# Redesigning a minibinder against an IPExxxVDY family protein

The target is an IPExxxVDY family protein from a Flavobacteriales bacterium, and the sequence shown may be one domain of it. The binder is a 71-residue helical minibinder. Structures and outcomes alike were computed from modelled interfaces; nothing here was measured in the laboratory.

Target sequence: MAKLVLSLSENEFDFGLLAICSHIKDYRIGWEINRYLNLDLQRIDDLELKTPLGITSFSFFSCFNEDTNVSVYLLANRSEGGLLIPEKKQVDFFLIIKEADESYHNEVLLELKKTPNILAAYAINPSELKSKNNLLF

Starting design: MSEEARIANRILWRLMNPVLGGEITTEDEVYRYLIENGQEEIAEKFKRTIGKEYDSIEDFIYAEMKRVQKQ

Folding the sequences together gives this model.
């Protein structure tokens, strides 16, 4: 009799993580990404982070591709109460890709680099971040 | 956010897309869109504030999304 193998927490950080540096507002960068990457990012509840100074929130967008089961998230790194990932001070937004392989992550990265108003984009290994637990949602 | 706030936030984002793309350009179009999607209070606020507190439709929608997010 086969048993369902439970997923262990060690694979929690196998998602794609792309840094984005841009000077434009969150809704505008979301619109640019939708247009140039042919995505349907929609605004969802802000991601909340508890700090010693209180709760702060970060702009959060998501979309889901029913054909591939891939999820893409756009997440601000900046809030009025500080940074989501403090060790990446120059990053303005993260694009997070779940349920896809490294080939797809690289393909998206190349398209981000061609997107208007994106000054820089690069891949990050999420497991190497000190603040990586802030990206678990 | 409350469920009512989530619904409003989703409608505002869906309105922002055609506004940014130039498919919705007039105050009457924005008002109708909000009314047709059940956002009467936001639509009336838009009428009161556009051209006074807010110089552009984009700025109104963004400010309203931020306000609704806090509910």
């Amino acid at each position: 009799m086969a048993k369902l193998v439970l997923s262990l927490s060690e694979n929690e950080f196998d998602f794609g993580l792309l840094a984005i540096c841009s000077h434009i507002k969150d809704y505008r960068i979301g619109w640019e990404i939708n247009r140039y990457l042919n995505l349907d990012l929609q605004r969802i509840d802000d991601l909340e982070l508890k700090t010693p100074l209180g709760i702060t929130s970060f702009s959060f967008f998501s979309c889901f591709n029913e054909d591939t089961n891939v999820s893409v998230y756009l997440l601000a790194n900046r809030s009025e109460g500080g940074l989501l990932i403090p060790e990446k001070k120059q990053v303005d937004f993260f694009l997070i890709i779940k349920e896809a392989d490294e080939s797809y992550h690289n393909e998206v990265l190349l398209e981000l680099k061609k997107t208007p108003n994106i000054l820089a984009a690069y891949a990050i290994n999420p497991s190497e971040l000190k603040s990586k637990n802030n990206l678990l949602f | 956010m409350s469920e009512e706030a989530r619904i409003a936030n989703r409608i505002l984002w869906r309105l922002m897309n055609p506004v940014l793309g130039g498919e919705i350009t007039t105050e009457d179009e924005v008002y109708r869109y909000l009314i047709e999607n059940g956002q009467e209070e936001i639509a009336e606020k838009f009428k009161r504030t556009i051209g006074k507190e807010y110089d552009s439709i984009e700025d109104f929608i963004y400010a309203e999304m931020k306000r609704v997010q806090k509910q």

## The starting design and how it sat

The binder used two helices. Helix 1 supplied W13, the most heavily engaged residue: it lay against target Y27, Q42, R43 and F61, and hydrogen-bonded to the backbone of target L41. Further along, M16 touched Y27, N17 touched W31, and L20 touched both aromatics. Near the N-terminus, M1 and R6 met target D45, R6 through a salt bridge.

Helix 4 added E58, which hydrogen-bonded to target Y27 and formed a salt bridge with R28, and Y62, which rested on K25 and Y27. The target surface was thus a pair of helical aromatics, Y27 and W31, flanked by charged residues and a polar loop. This design was the first incumbent.

## Trial 1: N17->L with Q69->R

On helix 1, N17 lay against target W31. On helix 4, Q69 made only light contact with target R43, I44 and D46. The edits put leucine at 17 and arginine at 69.

The pair was a poorer predicted binder, and the incumbent stayed. The model gave no pose reliable enough to read new contacts from. Arginine near target R43 may have brought unwelcome like charge, but the two edits cannot be separated.

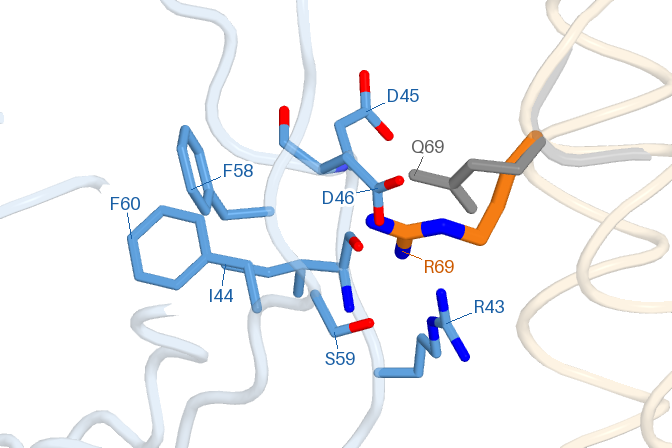
N17->L with Q69->R: the Q69->R site, the variant laid onto the earlier design's pose, with the old side chain gray, the new one orange and target R43, I44 and D46 among the residues in blue. Dashes in these pictures mark polar contacts in a single prediction; the text counts only contacts that most of the models share.

## Trial 2: M16->A with Y62->D

M16 covered part of target Y27 from helix 1, while Y62 lay on K25 and Y27 from helix 4. Alanine replaced the first and aspartate the second.

This was a far poorer predicted binder, so the incumbent was kept. No trustworthy pose emerged. Both edits removed bulk from around Y27, which probably cost contact area, though their shares are unknown.

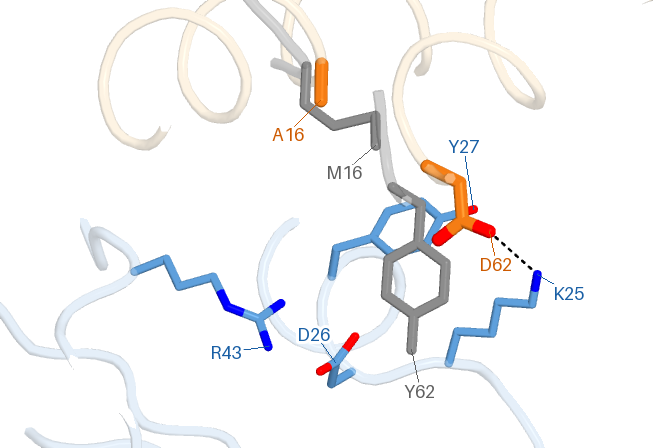
M16->A and Y62->D, with target K25, D26, Y27 and R43.

## Trial 3: R6->Y

R6, on helix 1, formed a salt bridge with target D45 and lay against it. Tyrosine took its place.

As a predicted binder the variant was poorer than the incumbent, which remained. Its pose was too uncertain to show what Y6 did. A neutral tyrosine cannot replace arginine's positive charge beside an aspartate, a likely reason for the loss.

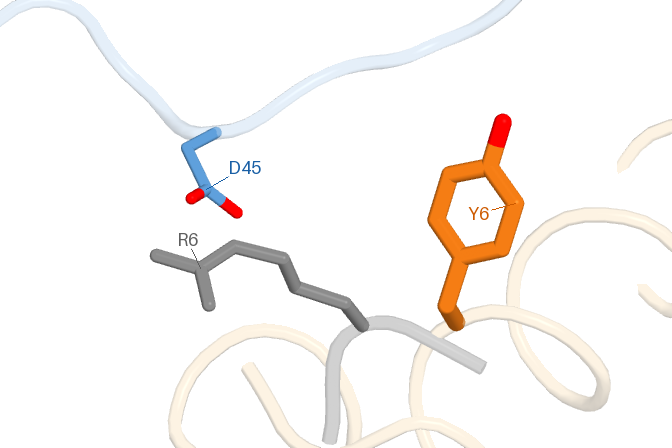
R6->Y, with target D45.

## Trial 4: E58->I

E58, on helix 4, hydrogen-bonded to target Y27 and paired its charge with R28. The edit substituted isoleucine.

The result was a poorer predicted binder; the incumbent stood. Although no dependable pose was available, isoleucine can form neither the hydrogen bond nor the salt bridge, and that probably mattered.

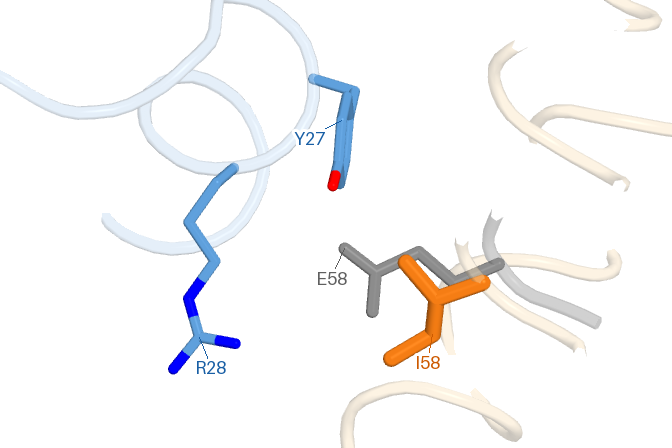
E58->I, with target Y27 and R28.

## Trial 5: L20->A with Y62->D

L20 sat against target Y27 and W31 near the end of helix 1. Y62, across on helix 4, touched K25 and Y27. They became alanine and aspartate.

Together they made a far poorer predicted binder, and the incumbent was unchanged. The new contacts could not be read with confidence. Less nonpolar surface beside the aromatics is a plausible cause, but the pairing hides which edit did more.

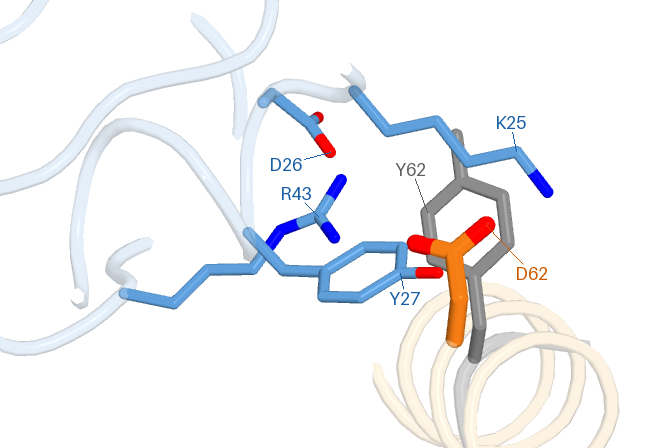
Y62->D, with target K25, D26, Y27 and R43.

## Trial 6: N17->Q

N17 lay against target W31. This time glutamine replaced it, keeping the amide and lengthening the side chain by one carbon.

The variant was a far better predicted binder and became the incumbent. Q17 still lay on W31, and its backbone now hydrogen-bonded to that residue. R6 no longer packed against D45, though their salt bridge persisted. The longer side chain may suit this spot by combining reach with polarity.

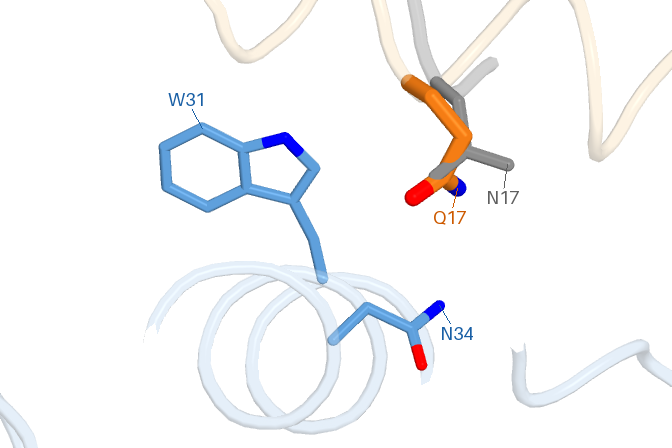
N17->Q, with target W31 and N34.

## Trial 7: R14->E with L20->K

R14, on helix 1, had no steady contact with the target, whereas L20 lay on Y27 and W31. The edits introduced glutamate and lysine.

A far poorer predicted binder resulted, and the Q17 design remained the incumbent. The pose was not reliable. Placing a charged lysine where leucine had met two aromatics may have been costly, but R14->E could have contributed.

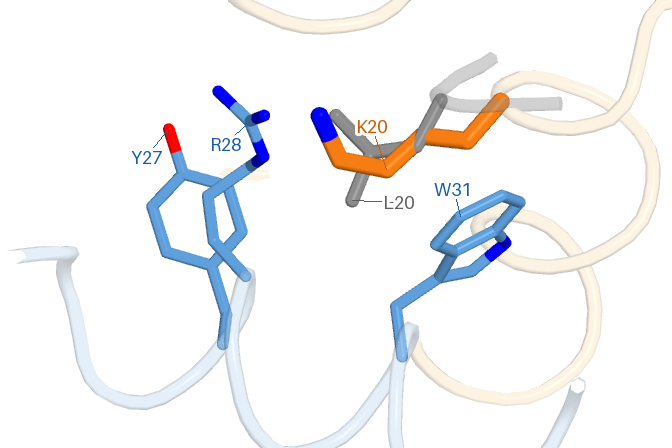
L20->K, with target Y27, R28 and W31.

## Trial 8: R10->H with M65->L

R10, on helix 1, made no steady target contact; M65, on helix 4, lay against target R43. Histidine and leucine replaced them.

The double variant was a far poorer predicted binder, leaving the incumbent in place. H10 gained a hydrogen bond to target Q42, and the side chains of N9 and Q69 gained bonds to the backbones of R43 and I44. L65 lost the packing on R43. That one loss does not clearly explain so large a drop.

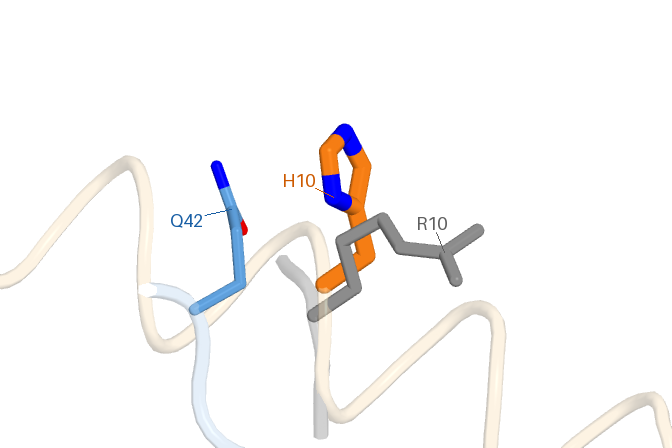
R10->H, with target Q42.

## Trial 9: S2->T with A5->G

S2, in the N-terminal loop, and A5, early in helix 1, both lacked steady contact with the target. They became threonine and glycine.

Here the prediction was a better binder, and both edits were carried forward in the new incumbent. Neither new residue touched the target. Elsewhere, N9 now packed on R43 and hydrogen-bonded to its backbone, while Y62 gained a hydrogen bond to target D26. How the edits produced these changes, and which mattered, is unclear.

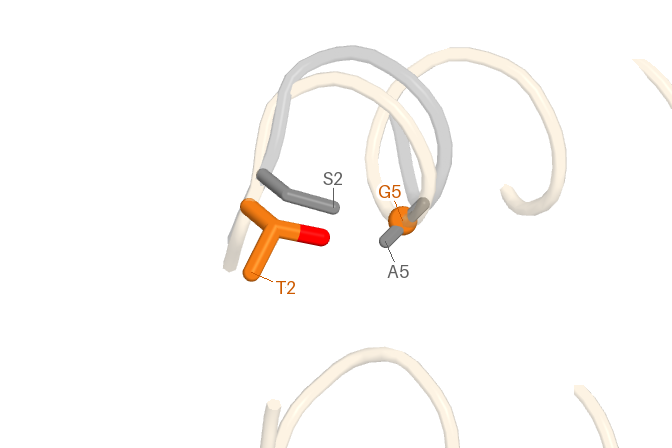
S2->T and A5->G, with no target residue close enough to be drawn.

## Trial 10: V30->T

V30 sat on helix 2, away from the target. Threonine, similar in size but more polar, replaced it.

The variant was a poorer predicted binder than the incumbent, which stayed. T30 made no steady target contact either, but the Y62 hydrogen bond to D26 disappeared. A remote edit may have disturbed the binder's own packing; the contacts do not settle it.

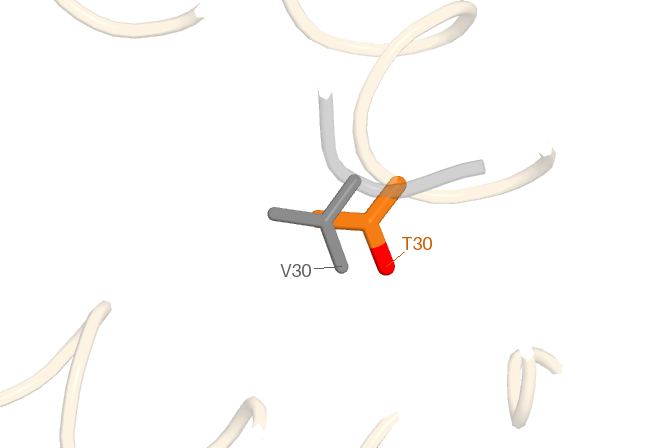
V30->T, with no target residue close enough to be drawn.

## Trial 11: E58->R

E58 still hydrogen-bonded to target Y27 and bridged to R28. The edit reversed its charge with arginine.

This gave a far poorer predicted binder, and the incumbent held. R58 now lay close to R28, positive beside positive, and Y62 lost its bond to D26. Repulsion in place of attraction is the likeliest reason.

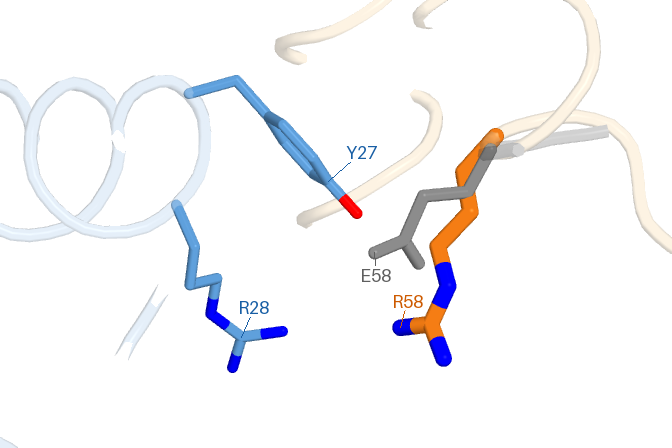
E58->R, with target Y27 and R28.

## Trial 12: K45->R

K45, on helix 3, had no steady contact with the target. Arginine kept its positive charge.

Even so, the variant was a poorer predicted binder, and the incumbent was retained. R45 did not reach the target, and the only recorded change was the loss of the Y62 bond to D26. The contacts give no firm explanation.

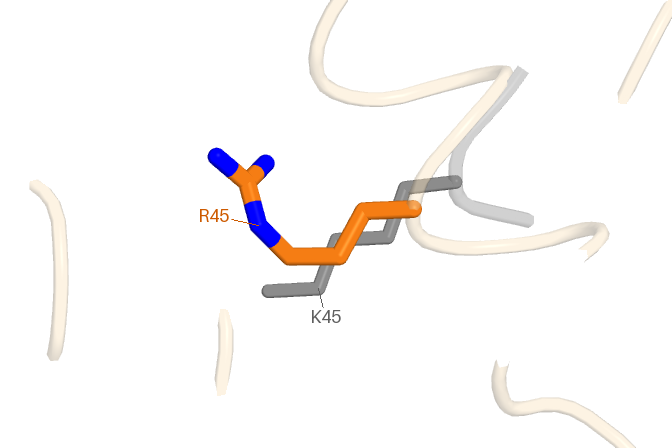
K45->R, with no target residue close enough to be drawn.

## Trial 13: Q17->E with L20->K

Q17 lay on target W31 and bonded to it through its backbone; L20 touched Y27 and W31. Glutamate and lysine replaced them.

The pair was a far poorer predicted binder, so neither edit was kept. No pose could be trusted. Both edits put charge beside aromatic residues, which may have weakened the packing, but their effects cannot be divided.

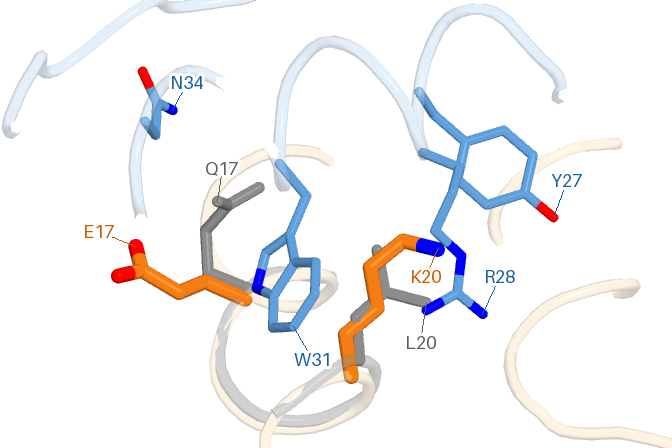
Q17->E and L20->K, the variant laid onto the earlier design's pose, with target Y27, R28, W31 and N34.

## Trial 14: R6->Y

The tyrosine edit was tried again, now in the newer incumbent, where R6 held its salt bridge with target D45.

It was a far poorer predicted binder, and R6 stayed. Y6 made no steady target contact. Nearby, M1 lost its backbone hydrogen bond to D45, and Q69 lost its bond to the backbone of D46. Losing the positive charge opposite D45 again offers a plausible reason.

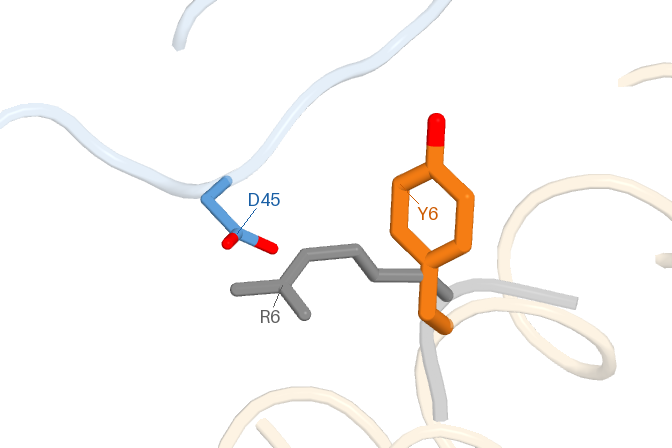
R6->Y in the newer incumbent, with target D45.

## Trial 15: M1->G

M1, in the N-terminal loop, packed on target D45 and hydrogen-bonded to it through its backbone. Glycine removed the side chain.

The outcome was a far poorer predicted binder, with the incumbent unchanged. G1 had no steady contact, and packing by N9 on R43 and by Y62 on K25 also vanished, as did Q69's bond to the D46 backbone. With no side chain, glycine probably could not anchor this end.

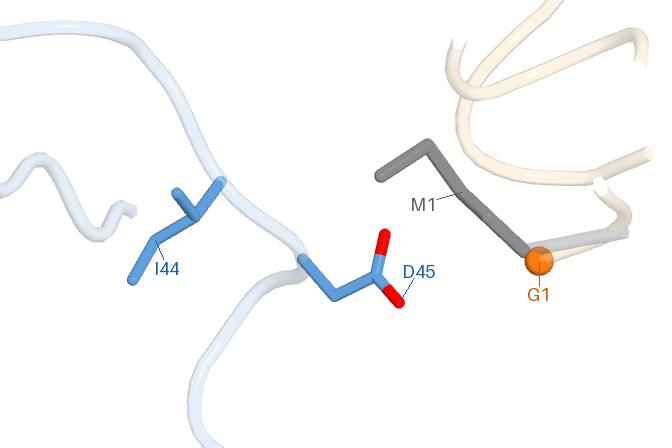
M1->G, with target I44 and D45.

## Trial 16: Y62->D with Q69->L

Y62 touched target K25 and Y27 and hydrogen-bonded to D26. Q69 packed on D46 and hydrogen-bonded to the backbones of I44 and D46. Aspartate and leucine took over.

This was a far poorer predicted binder, and the incumbent remained. D62 kept contact with Y27 and gained a salt bridge with R43, but sat close to the like-charged D26. L69 packed on R43 and I44 without the backbone bonds. D59 gained a salt bridge with K25, while M1 and R6 lost their polar links to D45. The lost polar contacts may have outweighed the gains.

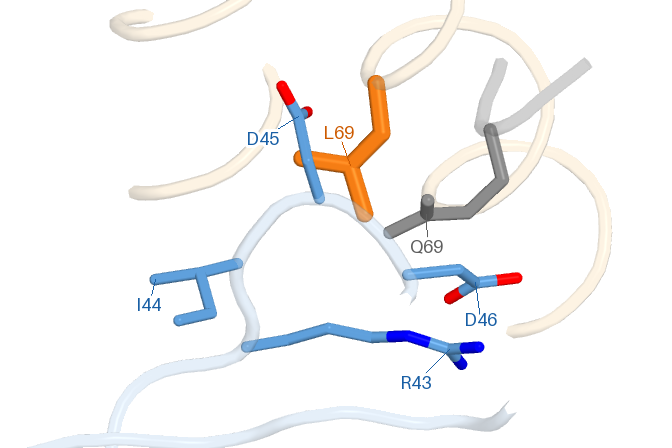
Q69->L, with target R43, I44, D45 and D46.

## Trial 17: L20->D with G21->N

L20 lay on target Y27 and W31, and its neighbour G21 only grazed W31. They became aspartate and asparagine.

The double variant was a far poorer predicted binder and was dropped. Its pose was unreliable. Replacing leucine with a charged side chain beside two aromatics probably hurt, though G21->N may have added to the damage.

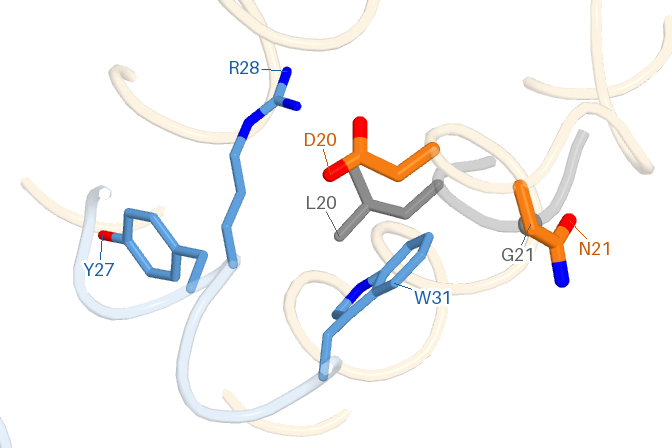
L20->D and G21->N, with target Y27, R28 and W31.

## Trial 18: P18->K

P18, on helix 1 between contact residues 17 and 20, made no steady target contact itself. Lysine replaced it.

The variant was a better predicted binder and became the incumbent. K18 did not touch the target either. Around it, W13 reached W31, L20 reached R28, and Q17 exchanged its backbone bond to W31 for a side-chain bond to N34. Lysine generally suits a helix better than proline, which may have helped its neighbours settle.

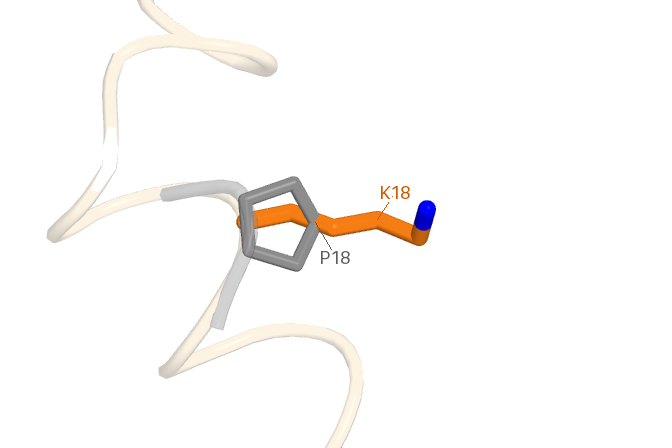
P18->K, with no target residue close enough to be drawn.

## Trial 19: M16->V

M16 packed on target Y27 from helix 1. Valine, shorter but still nonpolar, replaced it.

The two designs were about equal as predicted binders, and the incumbent was kept. V16 still touched Y27. W13 exchanged contact with W31 for L41, and M65 moved from R43 to Y27. Retained nonpolar contact may explain the small effect.

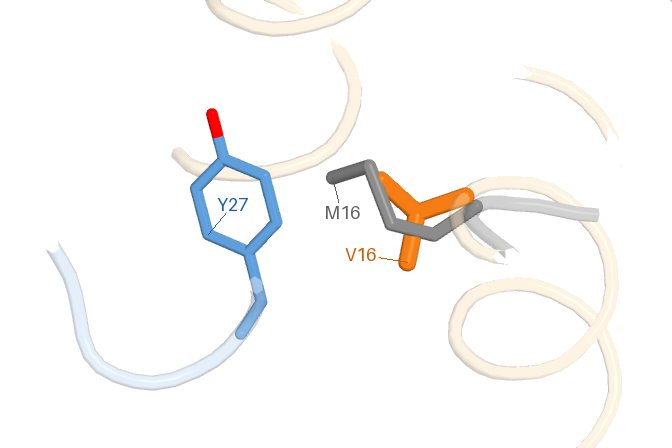
M16->V, with target Y27.

## The final design

The incumbent from trial 18 was the overall best, carrying S2->T, A5->G, N17->Q and P18->K. It was a far better predicted binder than the starting design, with a confidently modelled interface.

Final design: MTEEGRIANRILWRLMQKVLGGEITTEDEVYRYLIENGQEEIAEKFKRTIGKEYDSIEDFIYAEMKRVQKQ

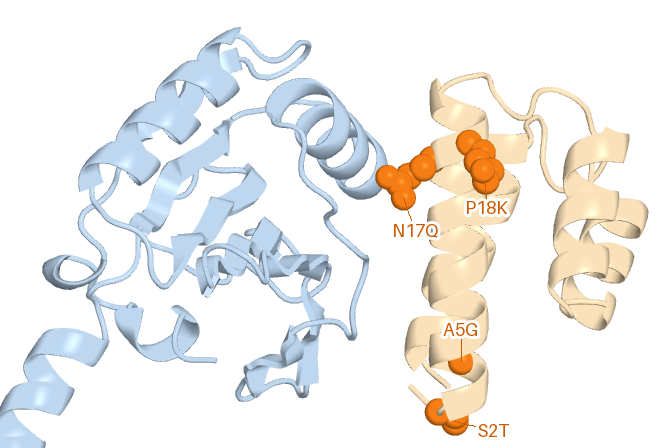
The whole final complex, with the target pale blue, the binder pale orange and the side chains that differ from the start shown as orange spheres.

## What this target wants from a binder

The predictions favor a nonpolar and aromatic core over target Y27 and W31. W13 spans it, with L20 and M16 alongside. Position 20 favors leucine: alanine, lysine and aspartate all accompanied large losses, though always with another edit. Position 16 tolerates valine; alanine was tried only alongside Y62->D. At 17, glutamine is favored over the original asparagine, while leucine and glutamate fared poorly in paired edits.

Around that core, charge should be matched. Position 58 favors glutamate facing R28, since isoleucine and especially arginine did worse alone. Position 6 favors arginine facing D45, and M1 is worth keeping beside it. Y62 appears valuable near K25, D26 and Y27, and Q69 near the loop backbone, but their replacements were tested only in combinations.

Residues that never touch the target still deserve care. The predictions favored P18->K and the S2->T, A5->G pair, yet disfavored V30->T and K45->R, for reasons the contacts leave mostly open.